# Reshaping a minibinder against a CopG family protein

A phenylalanine sits among the arginines and glutamates of one helix in our target, a CopG family ribbon-helix-helix protein from Rubrivivax sp. The binding site takes in this ring, further helical surface and several loops.

Target sequence: MSTTTVRLPEDLKLRLDKLAATDGKSTHAFMVEALADTADRIERQQAFEAEVKRRWQRFQRSGEYHTTDDLRAYAMALARGEEIDPPKPRKMIVPAHLKGPSRP

Starting minibinder, 65 residues: MKKEEFLLNPDKAFDKIIKEIKDKDLKKKVKEAQKEVREQFKKDVVDLDFVLSALDFAYQALEEQ

Here is the predicted structure of the unmutated complex.
Amino acid sequence: MSTTTVRLPEDLKLRLDKLAATDGKSTHAFMVEALADTADRIERQQAFEAEVKRRWQRFQRSGEYHTTDDLRAYAMALARGEEIDPPKPRKMIVPAHLKGPSRP
Amino acid sequence: MKKEEFLLNPDKAFDKIIKEIKDKDLKKKVKEAQKEVREQFKKDVVDLDFVLSALDFAYQALEEQ
Repeated sequence: MSTTTVRLPEDLKLRLDKLAATDGKSTHAFMVEALADTADRIERQQAFEAEVKRRWQRFQRSGEYHTTDDLRAYAMALARGEEIDPPKPRKMIVPAHLKGPSRP
Repeated sequence: MKKEEFLLNPDKAFDKIIKEIKDKDLKKKVKEAQKEVREQFKKDVVDLDFVLSALDFAYQALEEQ
């Protein structure tokens, strides 16, 4: 556990005191939870953005994909109550202009 | 919603979730995910793992508000 001192505008401090009291918490506990919730939300958003980049990089290496028809057939099998694995991906030869960290 | 419902009409599925999101910043992020999924289906080159992860992200955004 580490401590950081933060100077708050008086009106914000009073608002936090009231909100914390309404929630049955100390102002400290209320603030710690709010900051943790905000950090968690931001981290999930950043993780999603990183996932997009990682998937693009994986595609650039492998060329693996599914067509919409493949996924429609899979979805219809699931709707019928079948327990099936996702379809095997198709593979394309990745053109040279699609290889790299950025695209035109 | 069920995976099969999502995969049959991903854009509509995202619309249902987005309608219930109140936070403007989260709504914008989920719309960006929707746009990426829409482009993949339009191009007929779909990364299934990404698309399912995008759905999970949309539900997480809805659950947190």

All structures and outcomes here are computed, and none has been tested experimentally. Every mutation is in the binder, and each mutant is compared with the baseline, the best design so far.

## 1. What do arginine in place of Phe41 and glycine in place of Ser53 do?

Phe41 rests against the target's Thr68 and Leu71, while Ser53 grazes its Glu51 and Arg55. Predicted binding is far weaker, and no reliable pose emerges. Charge at a nonpolar contact or a helix loosened by glycine could each be responsible.

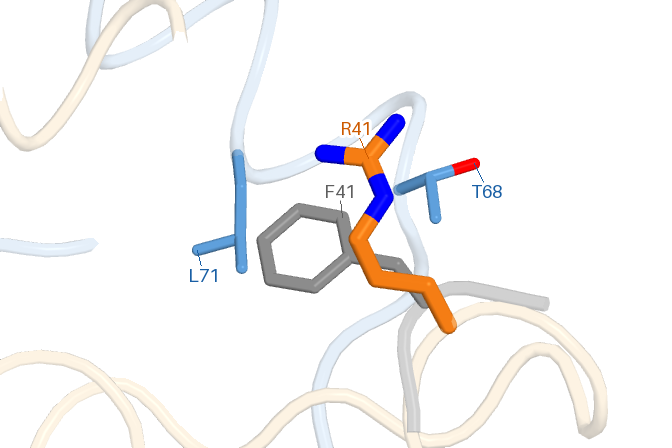
Arginine in place of Phe41, overlaid on the earlier pose by target Thr68 and Leu71, with the old side chain gray, the new orange and target residues blue. The close-ups each come from a single predicted structure, whose polar contacts are dashed; the description keeps to bonds found in a majority of the models.

## 2. How does tyrosine in place of Phe50 fare?

Phe50 leans on the target's Val52. Predicted affinity is about the same. Tyrosine keeps that contact, and its hydroxyl apparently adds little, so the baseline stays.

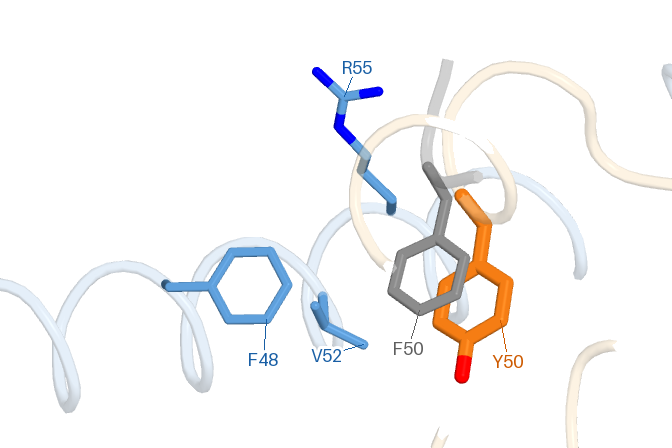
Tyrosine in place of Phe50, near target Phe48, Val52 and Arg55.

## 3. What about methionine in place of Leu8?

Leu8, in the binder's first helix, nestles against the target's Arg72 and Ala75. The mutant comes out far behind in the prediction, without a dependable pose. Methionine is also hydrophobic, so leucine's branched shape may matter.

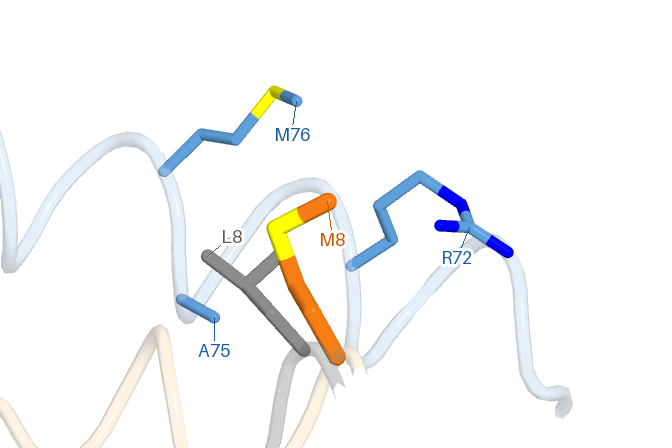
Methionine in place of Leu8, overlaid on the earlier pose by target Arg72, Ala75 and Met76.

## 4. And lysine in place of Leu8?

The same contacts with target Arg72 and Ala75 are at stake. Lysine is predicted to impair binding severely, again leaving the pose uncertain. It lacks leucine's shape and would probably bring positive charge close to that arginine.

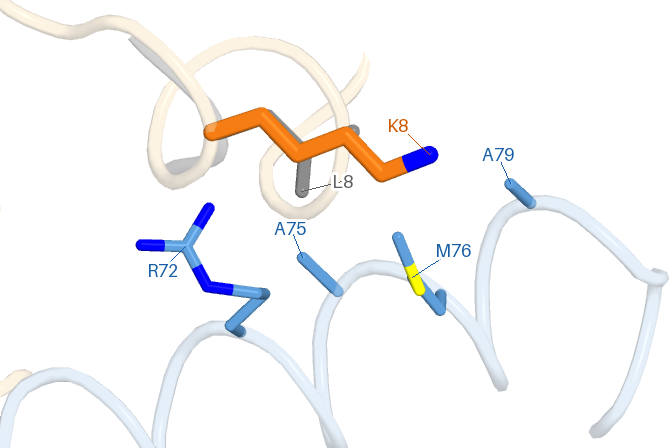
Lysine in place of Leu8, overlaid on the earlier pose by target Arg72, Ala75, Met76 and Ala79.

## 5. What follows from phenylalanine in place of Ser53?

Ser53, in the binder's fourth helix, only brushes the target's Glu51 and Arg55. Predicted binding is stronger, and this mutant becomes the baseline. The ring lies against target Phe48 and Glu51, probably covering surface that serine is too small to reach.

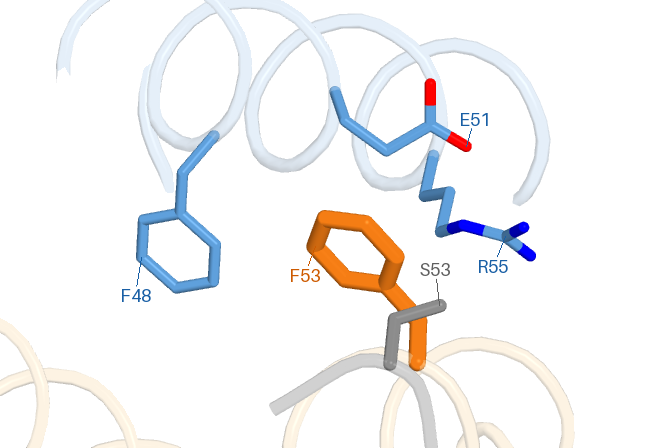
Phenylalanine in place of Ser53, near target Phe48, Glu51 and Arg55.

## 6. Does tyrosine in place of Phe57 matter?

One helical turn along, Phe57 also touches the target's Phe48. The two designs come out level in the prediction, and the baseline stands. Tyrosine retains the contact and hydrogen bonds to target Gln45, perhaps only repaying the cost of shedding water.

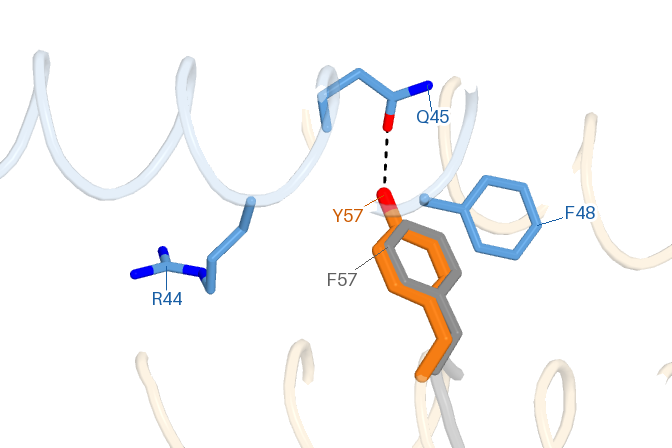
Tyrosine in place of Phe57, near target Arg44, Gln45 and Phe48.

## 7. What does isoleucine in place of Val45 bring?

Val45 reaches from a binder loop to the target's Phe59, Tyr65 and Met92. The mutation is predicted to stabilize the complex and is carried forward. Isoleucine meets the same three residues, and its extra carbon likely fills this hydrophobic pocket better. Nearby, binder Lys43 gains a hydrogen bond to the backbone of target Pro104.

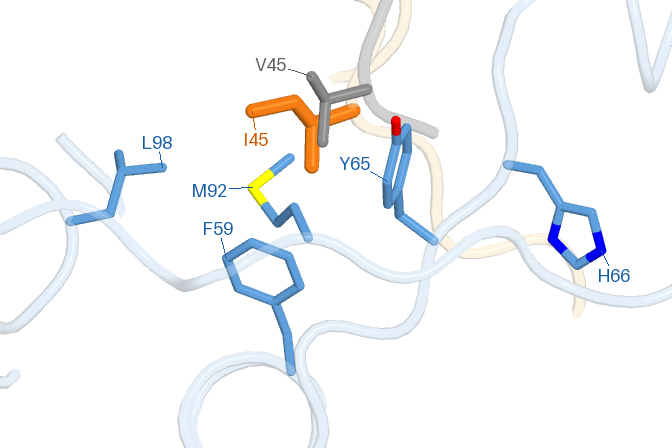
Isoleucine in place of Val45, among target Phe59, Tyr65, His66, Met92 and Leu98.

## 8. How does asparagine in place of Asp47 compare?

Asp47, in the same loop, forms a salt bridge with the target's Arg55. Predicted affinity is much lower. Asparagine is similar in size but neutral, and hardly reaches the arginine, suggesting that charge holds this pair together.

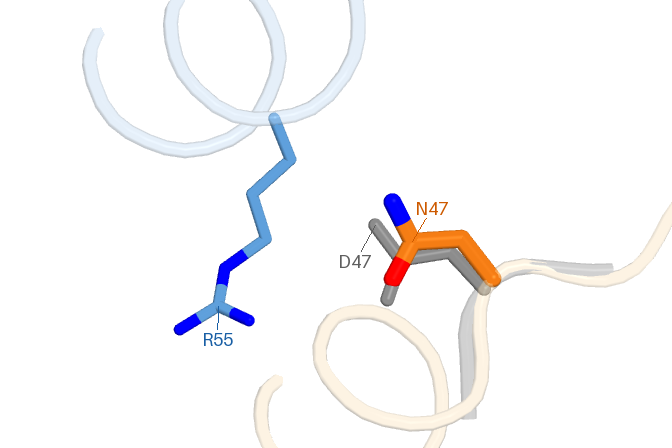
Asparagine in place of Asp47, beside target Arg55.

## 9. What happens with tyrosine in place of Gln60?

Gln60 lies against the target's Arg44. The mutant falls well behind in the prediction. Tyrosine keeps the contact and adds a hydrogen bond, so the local picture does not explain the result. Contacts with target Arg41, Val52 and Arg103 are lost elsewhere, possibly because the ring changes how the binder sits.

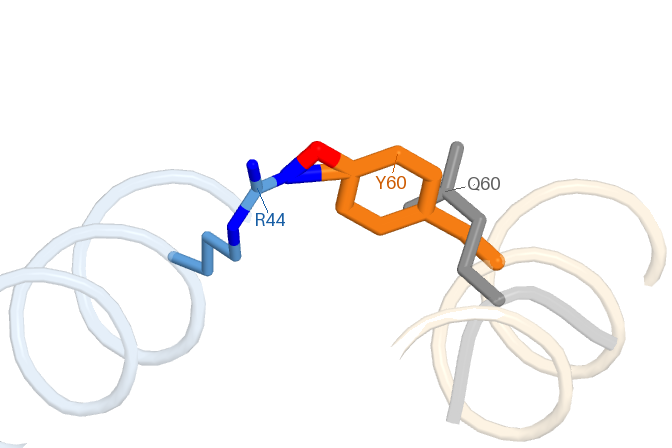
Tyrosine in place of Gln60, beside target Arg44.

## 10. Does lysine in place of Asn9 make a difference?

Asn9 sits in a binder loop, with no lasting target contact. The mutation is predicted to destabilize the complex greatly. Lysine finds no steady partner either, yet the pose shifts and binder Asp23 loses its salt bridge to target Arg41. Asparagine may help shape the loop, though the contacts cannot tell us.

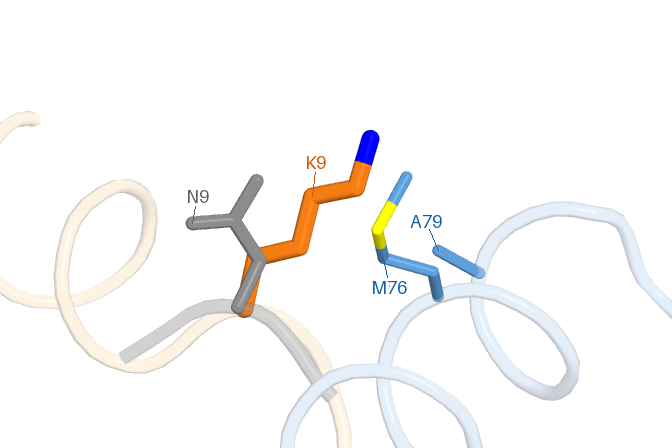
Lysine in place of Asn9 near target Met76 and Ala79, with the old binder overlaid on the new pose.

## 11. What about isoleucine in place of Leu48?

Binder Leu48 rests on the target's His66 and Leu71. Predicted binding is essentially unchanged, so leucine stays. Isoleucine also reaches target Tyr74 and Pro87, but losses elsewhere, including the hydrogen bond to target Pro104, may offset that.

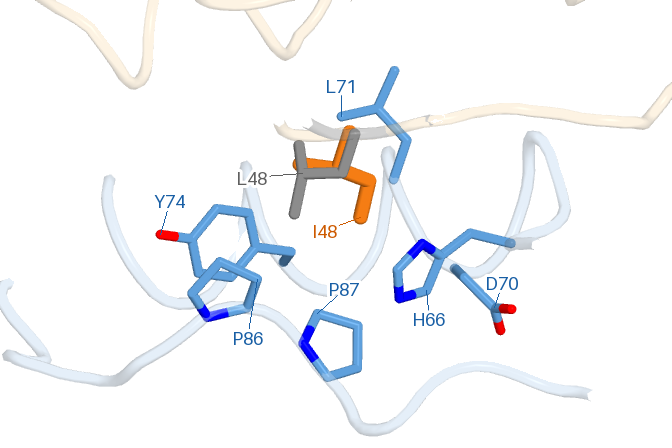
Isoleucine in place of Leu48, among target His66, Leu71, Tyr74 and Pro87.

## 12. How does alanine in place of Ile45 do?

Ile45 occupies the pocket lined by target Phe59, Tyr65 and Met92. Predicted affinity drops sharply. Alanine reaches only Tyr65, presumably leaving a gap that valine and isoleucine fill.

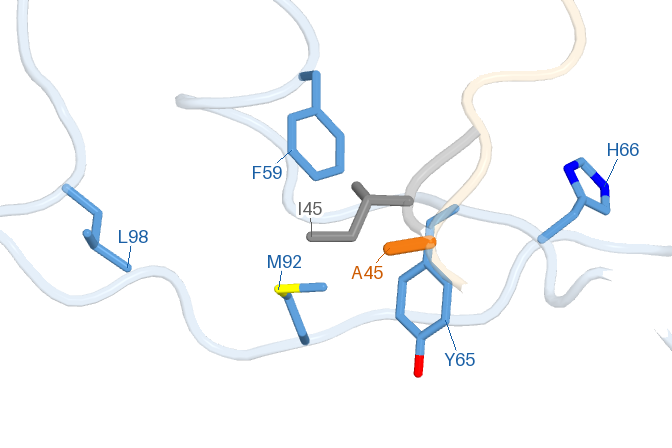
Alanine in place of Ile45, among target Phe59, Tyr65 and Met92.

## 13. What comes of asparagine in place of Leu8?

Leu8 is the binder's contact with target Arg72 and Ala75. Binding is predicted to be far weaker, with no trustworthy pose. Asparagine is branched but shorter and polar, so the position seems to need both leucine's shape and its hydrophobicity.

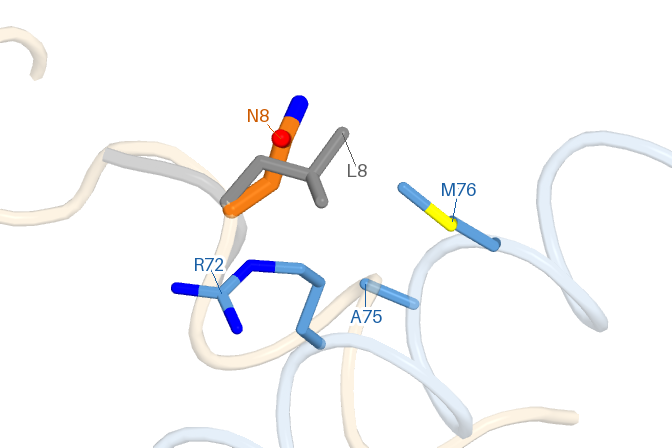
Asparagine in place of Leu8, overlaid on the earlier pose by target Arg72, Ala75 and Met76.

## 14. What about tyrosine in place of Leu8, with glutamate in place of Asp23?

Leu8 meets target Arg72 and Ala75, while Asp23 pairs with target Arg41. Together the mutations are predicted to impair binding heavily, and the pose is unresolved. Earlier mutants make the loss of leucine suspect, but glutamate's role cannot be separated.

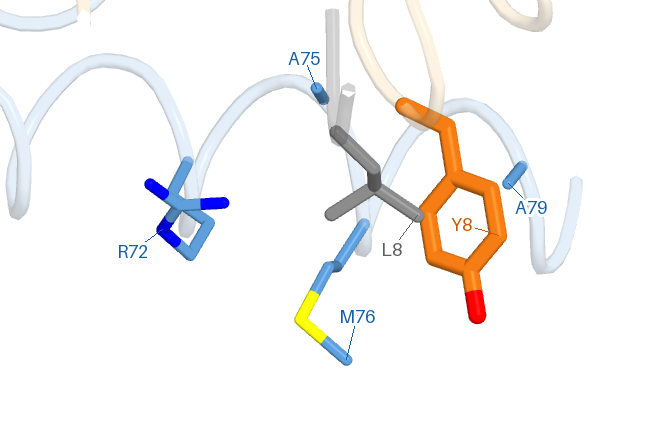
Tyrosine in place of Leu8, near target Arg72, Ala75, Met76 and Ala79.

## 15. How do glutamine in place of Leu26 and tyrosine in place of Phe57 combine?

Leu26 touches the target's Arg41, and Phe57 now touches its Arg44 and Phe48. This mutant comes out ahead in the prediction and becomes the baseline. Gln26 stays against Arg41, and Tyr57 lies on target Gln45 and Phe48. Binder Asp25 takes over the Arg41 salt bridge from Asp23 and hydrogen bonds to Gln45.

Glutamine may suit this polar patch better than leucine. Tyrosine alone made little difference on an earlier baseline, but glutamine is never tried alone, so the credit belongs to the pair.

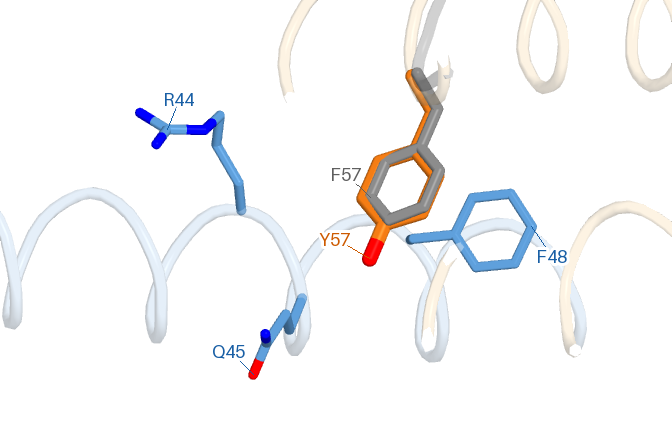
Tyrosine in place of Phe57, near target Arg44, Gln45 and Phe48.

## 16. What do alanine in place of Ile45 and arginine in place of Glu64 do?

Ile45 contacts target Phe59, Tyr65 and Met92, while Glu64 forms a salt bridge with target Arg44. Predicted binding is much weaker. Ala45 retains only Tyr65, and Arg64 sets two positive charges side by side. Alanine was already costly alone, so the charge reversal's share is unknown.

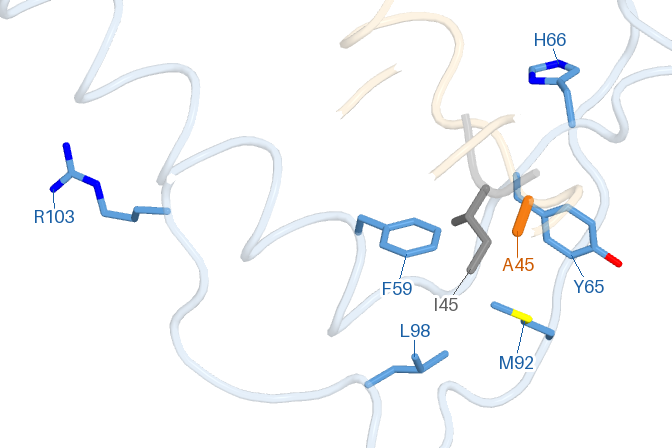
Alanine in place of Ile45, among target Phe59, Tyr65, Met92 and Arg103.

## What this target wants

The best design is mutant 15, carrying Gln26, Ile45, Phe53 and Tyr57. Its modelled interface is confident, and its predicted binding is far stronger than the starting design's.

Final sequence: MKKEEFLLNPDKAFDKIIKEIKDKDQKKKVKEAQKEVREQFKKDIVDLDFVLFALDYAYQALEEQ

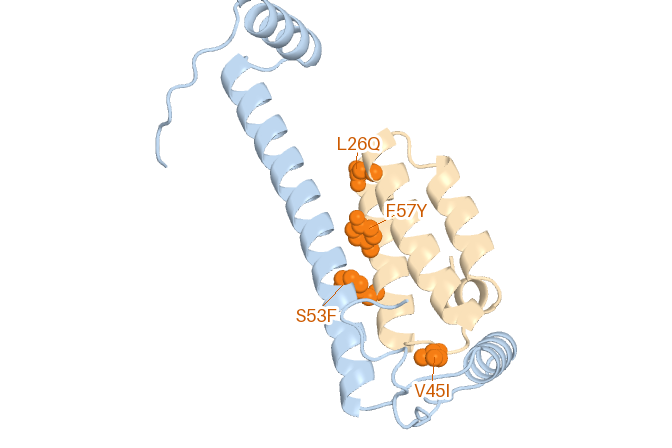
The final complex, with the target pale blue, the binder pale orange and side chains that differ from the start as orange spheres.

The predictions favor well-fitted hydrophobic side chains: leucine at binder position 8 against target Ala75, isoleucine at 45 against target Phe59, Tyr65 and Met92, and aromatic rings at 53 and 57 around target Phe48. Positions 50 and 57 accept phenylalanine or tyrosine, and 48 accepts leucine or isoleucine.

They also favor aspartate at 47, opposite target Arg55. Binder Asp25 and Glu64 pair with target Arg41 and Arg44, and Phe41 covers target Thr68 and Leu71, though their individual value is untested. Polar Gln26 is favored in combination with Tyr57.

The changes to avoid, by these predictions, are replacing Leu8, shrinking Ile45 to alanine, neutralizing Asp47, and putting tyrosine at 60 or lysine at 9.